# Designing an antibody against a DUF4298 domain-containing protein

The target is a bacterial DUF4298 domain-containing protein: MIDTVKAAPAMALSPQAGLLLTKIADTPDLETAMWKVLHDYTTLKIQQLSQQIKAFEQKWCMSFEEFAQRCEEGTLGQDPYAYEVESDFWEWEKAVTLLAHYEALRARWM

Starting antibody Fv (heavy chain H: and light chain L:, each numbered sequentially; unprefixed residues are the target's): VH: EVQLVQSGAEVKKPGESLKISCKASGYIFTLSYIGWVRQMPGKGLEWMGIIFPSIDSTRYSPSFQGQVTISADKSISTAYLQWSSLKASDTAMYYCARRTFDIPALDYWGQGTLVTVSS VL: DIQMTQSPSSLSASVGDRVTITCQASQDFRYSRNWYQQKPGKAPKLLIYDASNLHTGVPSRFSGSGSGTDFTLTISSLQPEDIATYYCQQETFRGRATFGQGTKVEIK

The two are predicted to dock like this:
Amino acid sequence: MIDTVKAAPAMALSPQAGLLLTKIADTPDLETAMWKVLHDYTTLKIQQLSQQIKAFEQKWCMSFEEFAQRCEEGTLGQDPYAYEVESDFWEWEKAVTLLAHYEALRARWM
Amino acid sequence: EVQLVQSGAEVKKPGESLKISCKASGYIFTLSYIGWVRQMPGKGLEWMGIIFPSIDSTRYSPSFQGQVTISADKSISTAYLQWSSLKASDTAMYYCARRTFDIPALDYWGQGTLVTVSS
Amino acid sequence: DIQMTQSPSSLSASVGDRVTITCQASQDFRYSRNWYQQKPGKAPKLLIYDASNLHTGVPSRFSGSGSGTDFTLTISSLQPEDIATYYCQQETFRGRATFGQGTKVEIK
């Protein structure tokens, strides 16, 4: 109910950017091209993030919530400070957060 | 422009409670972490903990677990550091700082909040 | 017990000198290795992240390198405005031993 566009920002596109958008979206209408690119980008990001999350779930055989809890409690079965665990922790949390972000954008604006 | 603006200096007595704030602007608050760093007078930097506001997830340094509470209010893009009962040894400068997904470091810092606890 | 040890703890150098600060971690929690500058009375400022990447707006005279438990910050030509305390940091998800003790840099 608070999704108004009364004070929405506006910007001018360079001719190069405008032309590229129409070529990518295969339409001469700039506004249609922009929304198609935004929609397709958002859809692709959601697909990529969902696949990444599934890969982590398969690798660790648990949800991110359980993984994070076991890291904190020291019950993961391996050193939670090892590079692999630290890297997976940050990347998995990033993926979960960005997925929720893009899903909310899609639901609200698209 | 990214900014972290902290609440003002505090003078307190032992046993009192305190909640200091860190208001963020210029970026999407829920897509970054806010960390808290203590600097005791004349000493170095100590990492206290971090919050991820999107899912209200906190992690504490073992030295600070159970000693402070880190929280956030997403609706006003503000993180908090809180004590239920201050000690004289809590006298220090406290900084908040942002950690993003893309830069694995504390890339922008608040100005600091000086907390003085004395009788 | 994880510790970050900087060398030296303080130094005094002339304008134009090459300055090197070394950080050694007691254990290899090598996810991210960072350098911060803190000028007197100011908040810390990120200089170098993930060993060698300059943060936005940091002068090119600053550089970082290293791998394993050892990493370094180099100032190729010390300037008067570089008077500060420099901290190394290794990021962990739990915050153990995340900052070195600091290196105070002064001009002769």

The structures here are models, and every effect on binding is a prediction drawn from them rather than a measurement.

## CDR-H1 and CDR-H2

Problem: With the starting design as our template, what do H:L31Y and H:R59I do?

Solution: They are predicted to weaken binding greatly. In the template, H:L31 rests against H101, while H:R59 only grazes E72, F89 and W90. The mutant cannot be placed reliably on the target, so there are no new contacts to tell us whether the added ring or the lost charge matters more.

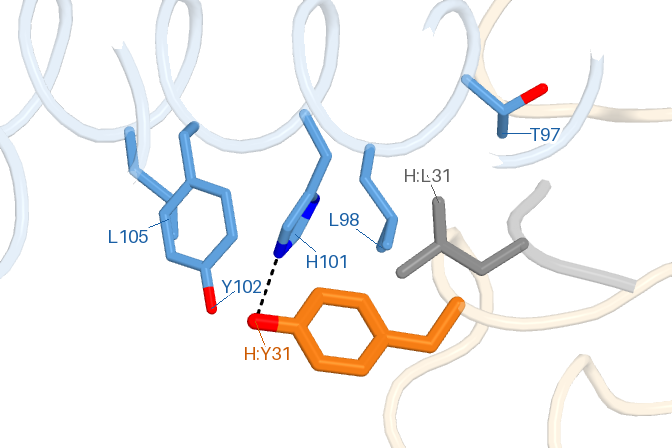
H:L31Y near T97, L98 and H101, with the old side chain gray, the new one orange and the target blue. The close-ups each come from a single predicted structure, whose polar contacts are dashed; the description keeps to bonds found in a majority of the models.

Problem: How does the template respond to H:I28T with H:F52N?

Solution: This pair is predicted to strengthen binding. Position H:28 just brushes H101 either way. H:F52 lay against E93 and T97, whereas asparagine hydrogen-bonds to T97, so a smaller side chain may suit this polar patch. Elsewhere, L:R96 gains a salt bridge to E72 and L:Y31 leaves Y83. Neither mutation is tested alone, and both carry forward as the new template.

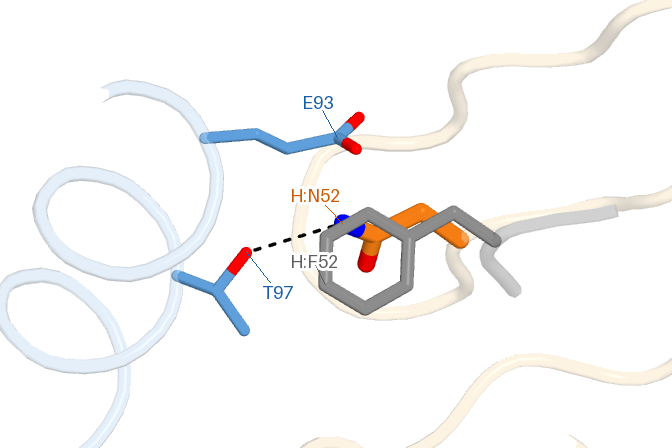
H:F52N beside target E93 and T97.

## CDR-H3, CDR-L3 and neighboring loops

Problem: What if we combine H:F101L and L:F29I?

Solution: Predicted binding hardly moves, so the template stays. Leucine in CDR-H3 keeps the phenylalanine's contacts with K94 and T97 and adds L98. In CDR-L1, isoleucine loses the packing that L:F29 made on Y81. The gain and loss may cancel, or both may be minor.

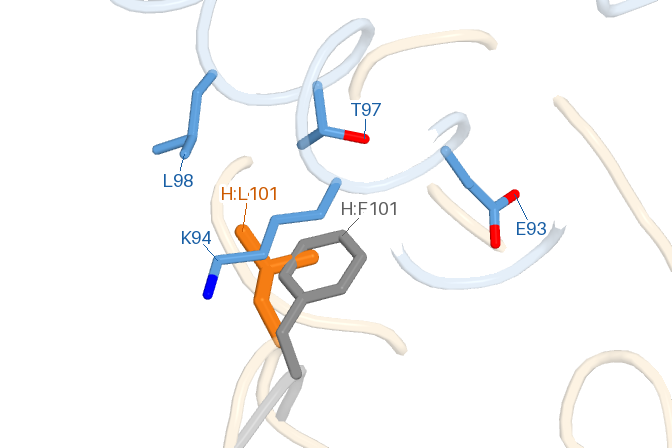
H:F101L among target K94, T97 and L98.

Problem: What follows from L:F29D together with L:R94Y?

Solution: Binding is predicted to stay level, and neither is kept. Aspartate trades Y81 packing for a place near the like-charged E86. L:R94 had a salt bridge to E72 and a hydrogen bond to the A68 backbone; tyrosine instead hydrogen-bonds to E72 and preserves the packing on C71, E72 and F89. New contacts, L:I2 with Y81 and L:F93 with P80, may compensate.

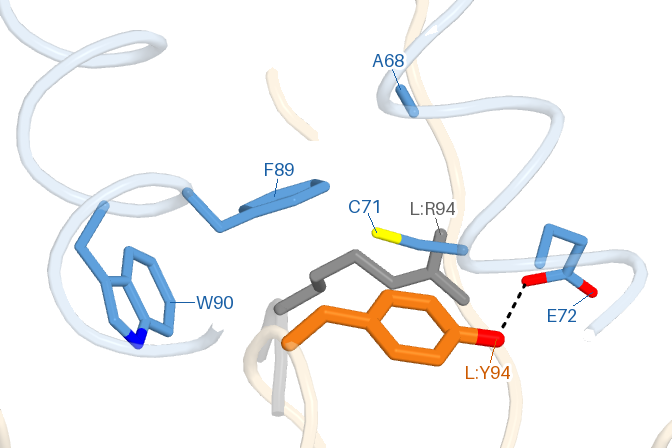
L:R94Y with target A68, C71, E72 and F89.

Problem: How do H:N52Y and H:F101S fare?

Solution: The mutant is predicted to weaken binding sharply and is discarded. It has no dependable modeled position, so we can reason only from the template. Tyrosine puts a ring back where asparagine bonded to T97, and serine removes the hydrophobic bulk lying on K94 and T97. Either could be responsible.

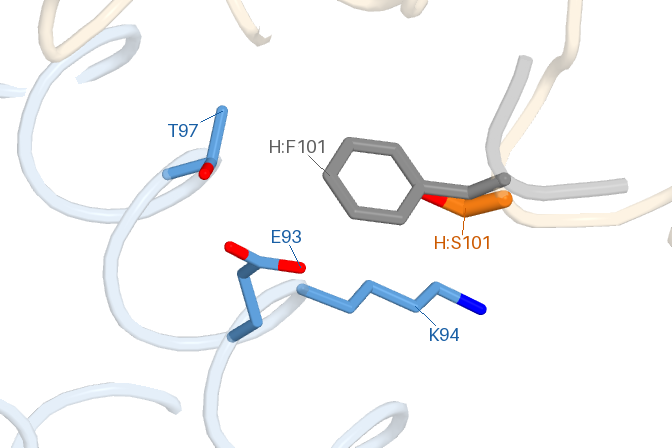
H:F101S near target E93, K94 and T97.

Problem: Suppose we make H:N52L and L:F93E. What happens?

Solution: Little change in binding is predicted, and the template stands. Leucine exchanges the T97 hydrogen bond for packing on E93, which suggests that bond is dispensable. Glutamate loses the ring's contacts with C71 and Y81 but still touches E86 and hydrogen-bonds to it through the backbone, an interaction that needs no particular side chain.

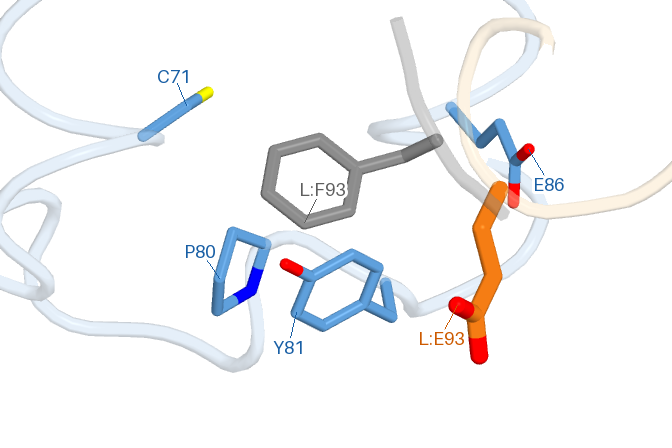
L:F93E with target C71, Y81 and E86.

Problem: What is the effect of L:G95A and L:R96L, adjacent in CDR-L3?

Solution: They leave predicted binding about where it was and are not adopted. Alanine's methyl group settles against W90, which glycine scarcely reached. Leucine gives up the E72 salt bridge and finds no lasting partner. An exposed salt bridge competes with water, which may be why this one seems expendable.

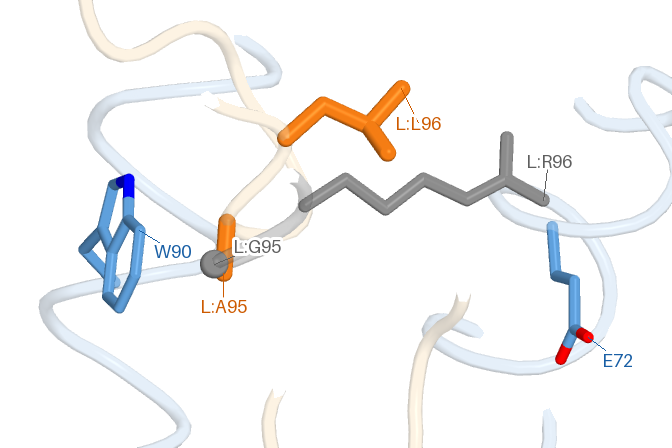
L:G95A and L:R96L near target W90 and E72.

## Around target E86 and E93

Problem: Where do H:Y33E and H:R59L take us?

Solution: The prediction is essentially unchanged binding, so we keep the template. H:Y33 packed on W90 and E93 and hydrogen-bonded to the latter; glutamate places a like charge beside E93. H:R59 packed on F89 and formed a salt bridge with E93, whereas leucine touches E72. These changes look costly, and the contacts do not explain the tolerance.

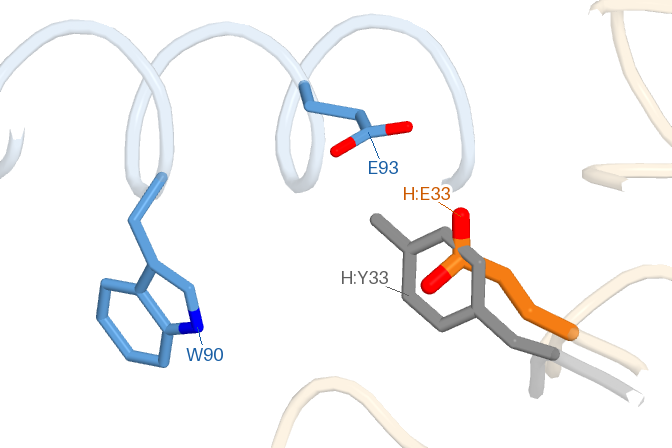
H:Y33E beside target W90 and E93.

Problem: What do we expect from L:Y31H with L:F93Y?

Solution: No real shift in binding is predicted, and both are set aside. Histidine loses the tyrosine's packing on E86. At L:93, the new tyrosine keeps Y81 and E86, exchanges C71 for P80 and makes a backbone hydrogen bond to E86. This surface appears to accept either ring.

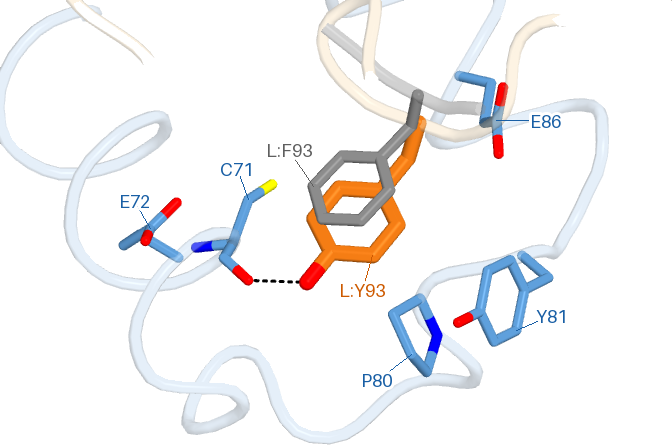
L:F93Y among target C71, P80, Y81 and E86.

Problem: How does CDR-H2 take H:S54D and H:R59G?

Solution: Together they are predicted to weaken binding, so the template remains. Aspartate packs on T97, which serine only skimmed along with A100. Glycine loses the F89 packing and the E93 salt bridge, although L:R94 now pairs with E93. Since leucine was tolerated at H:59, losing the whole side chain may matter more than losing its charge. Adding an acid near an acidic surface could also contribute.

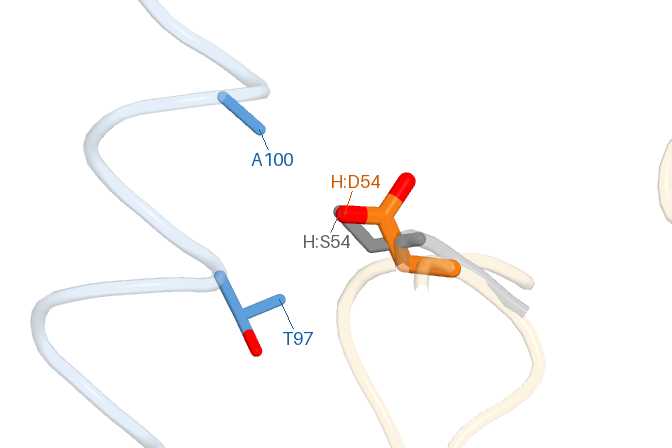
H:S54D near target T97 and A100.

## The first loop of each chain and its partners

Problem: What comes of pairing H:L31V with L:G95Y?

Solution: Binding is expected to hold steady, and neither is retained. Valine keeps the leucine's contact with H101 and adds L98, consistent with a site that suits aliphatic groups. Tyrosine at L:95 makes no persistent contact, whereas glycine grazed W90, so its extra bulk seems to go unused.

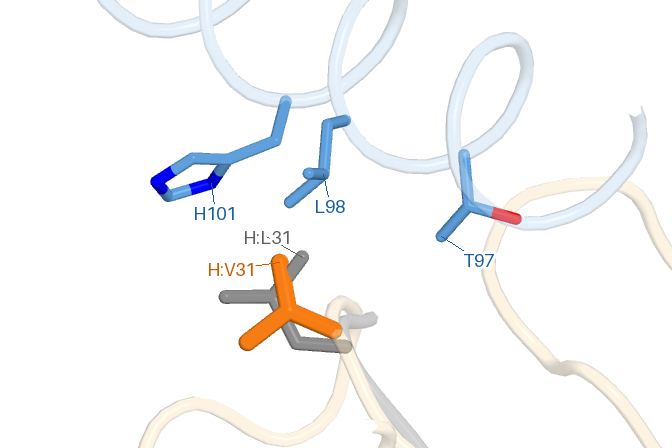
H:L31V with target T97, L98 and H101.

Problem: What happens with H:T28I and L:F29I?

Solution: Predicted binding is much the same, leaving the template in place. The restored H:I28 packs on H101, which threonine only brushed, and L:I29 this time preserves the Y81 contact. That reversing H:I28T has no apparent cost points to H:F52N as the likelier source of the earlier gain.

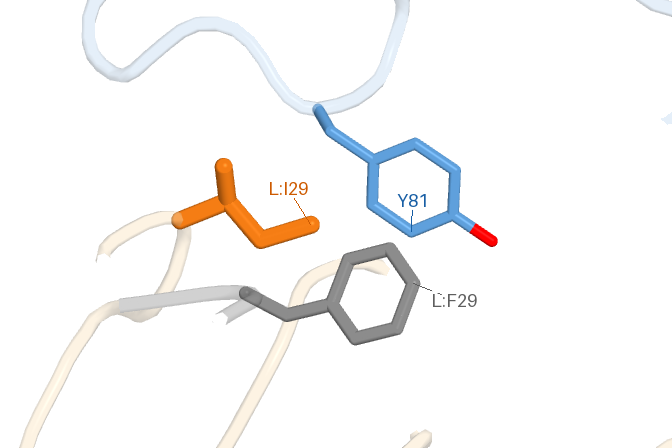
L:F29I beside target Y81.

Problem: How about H:L31M and H:Y33G, both in CDR-H1?

Solution: The mutant is predicted to bind about as well as the template and does not replace it. Methionine reaches L98 as well as the leucine's partner, H101. Glycine abandons the tyrosine's contacts with W90 and E93. For a second time, H:Y33 seems less important than its contacts suggest.

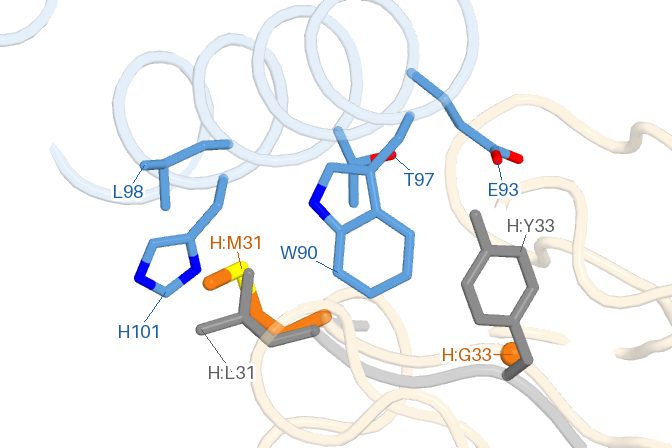
H:L31M and H:Y33G with target W90, E93, L98 and H101.

Problem: What if H:L31M is paired with H:I55P?

Solution: This combination is predicted to weaken binding severely and is dropped. Methionine again touches L98 and H101. H:I55 packed on V96, but proline loses that contact and only skims T97. Because methionine was tolerated in the previous mutant, proline is the likelier cause, perhaps through lost hydrophobic packing or a distorted CDR-H2 backbone.

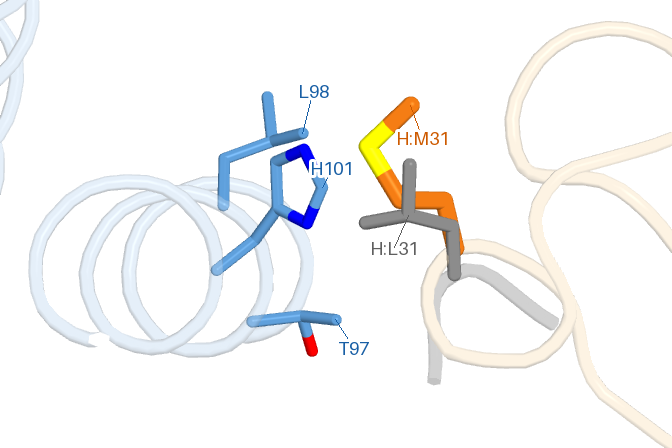
H:L31M near target T97, L98 and H101.

Problem: What do L:Y31H and L:R94F do together?

Solution: Their predicted effect on binding is negligible, so the template is unchanged. Histidine here keeps the packing on E86 and adds a hydrogen bond to it. Phenylalanine loses the arginine's polar links to A68 and E72 but still covers C71, E72 and F89. As with tyrosine, packing at L:94 appears sufficient without a charge.

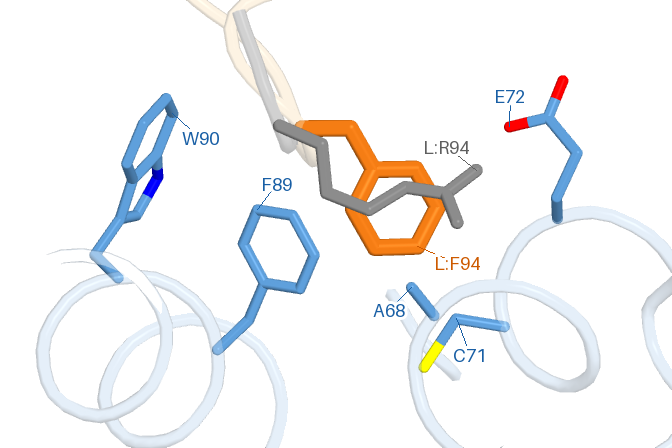
L:R94F with target A68, C71, E72 and F89.

## Along the helix from K94 to H101

Problem: How does H:S54Q combine with H:F101L?

Solution: The pair is predicted to strengthen binding, and both join the template. Serine scarcely reached T97 and A100; the longer, uncharged glutamine packs on both and on H101. Leucine again adds L98 to the contacts with K94 and T97. H:F101L brought no gain alongside L:F29I, so glutamine is the more probable contributor, though no mutant isolates it.

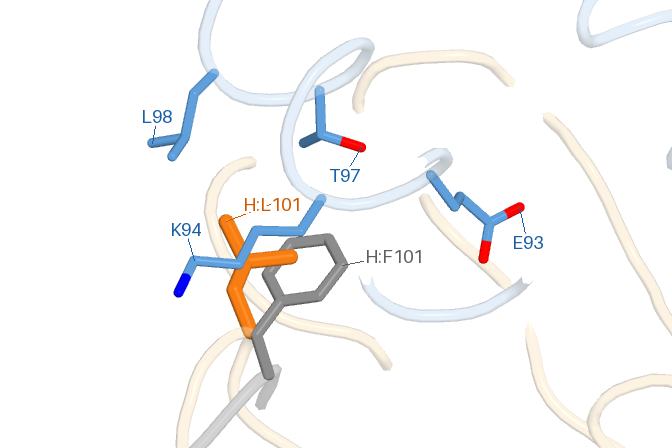
H:F101L against target K94, T97 and L98.

## What the target wants

The best design carries H:I28T, H:F52N, H:S54Q and H:F101L. It is predicted to bind far more strongly than the start, with moderate confidence in the modeled interface.

Final sequence: VH: EVQLVQSGAEVKKPGESLKISCKASGYTFTLSYIGWVRQMPGKGLEWMGIINPQIDSTRYSPSFQGQVTISADKSISTAYLQWSSLKASDTAMYYCARRTLDIPALDYWGQGTLVTVSS VL: DIQMTQSPSSLSASVGDRVTITCQASQDFRYSRNWYQQKPGKAPKLLIYDASNLHTGVPSRFSGSGSGTDFTLTISSLQPEDIATYYCQQETFRGRATFGQGTKVEIK

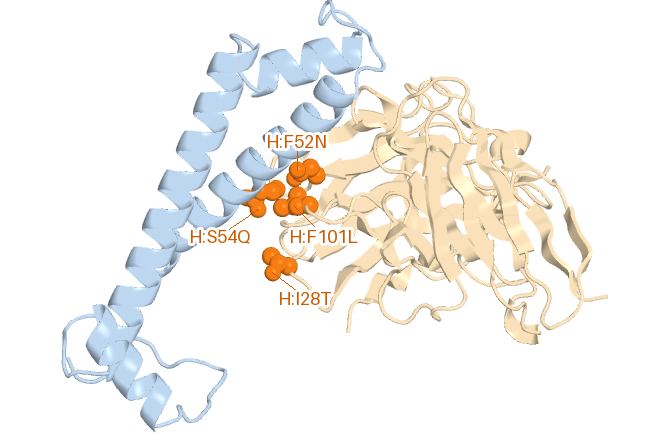
The whole final complex, with the target pale blue, the binder pale orange and side chains that differ from the start as orange spheres.

The predictions favor close heavy-chain packing along the helix from E93 to H101. That means asparagine or leucine rather than a ring at H:52, glutamine's neutral reach at H:54, isoleucine against V96 at H:55, an aliphatic side chain at H:31, and leucine or phenylalanine at H:101. H:R99 on W90 and the salt bridge from H:D102 to K94 appear in both the starting and final models, but are never varied.

The light chain covers C71, E72, Y81, E86 and W90 and looks more forgiving: L:93 accepts a ring or glutamate, and L:94 arginine or a ring. No tested change there improves predicted binding.

The predictions argue most strongly against proline at H:55. They also disfavor H:L31Y with H:R59I, H:N52Y with H:F101S, and H:S54D with H:R59G, although each of those warnings belongs to the pair.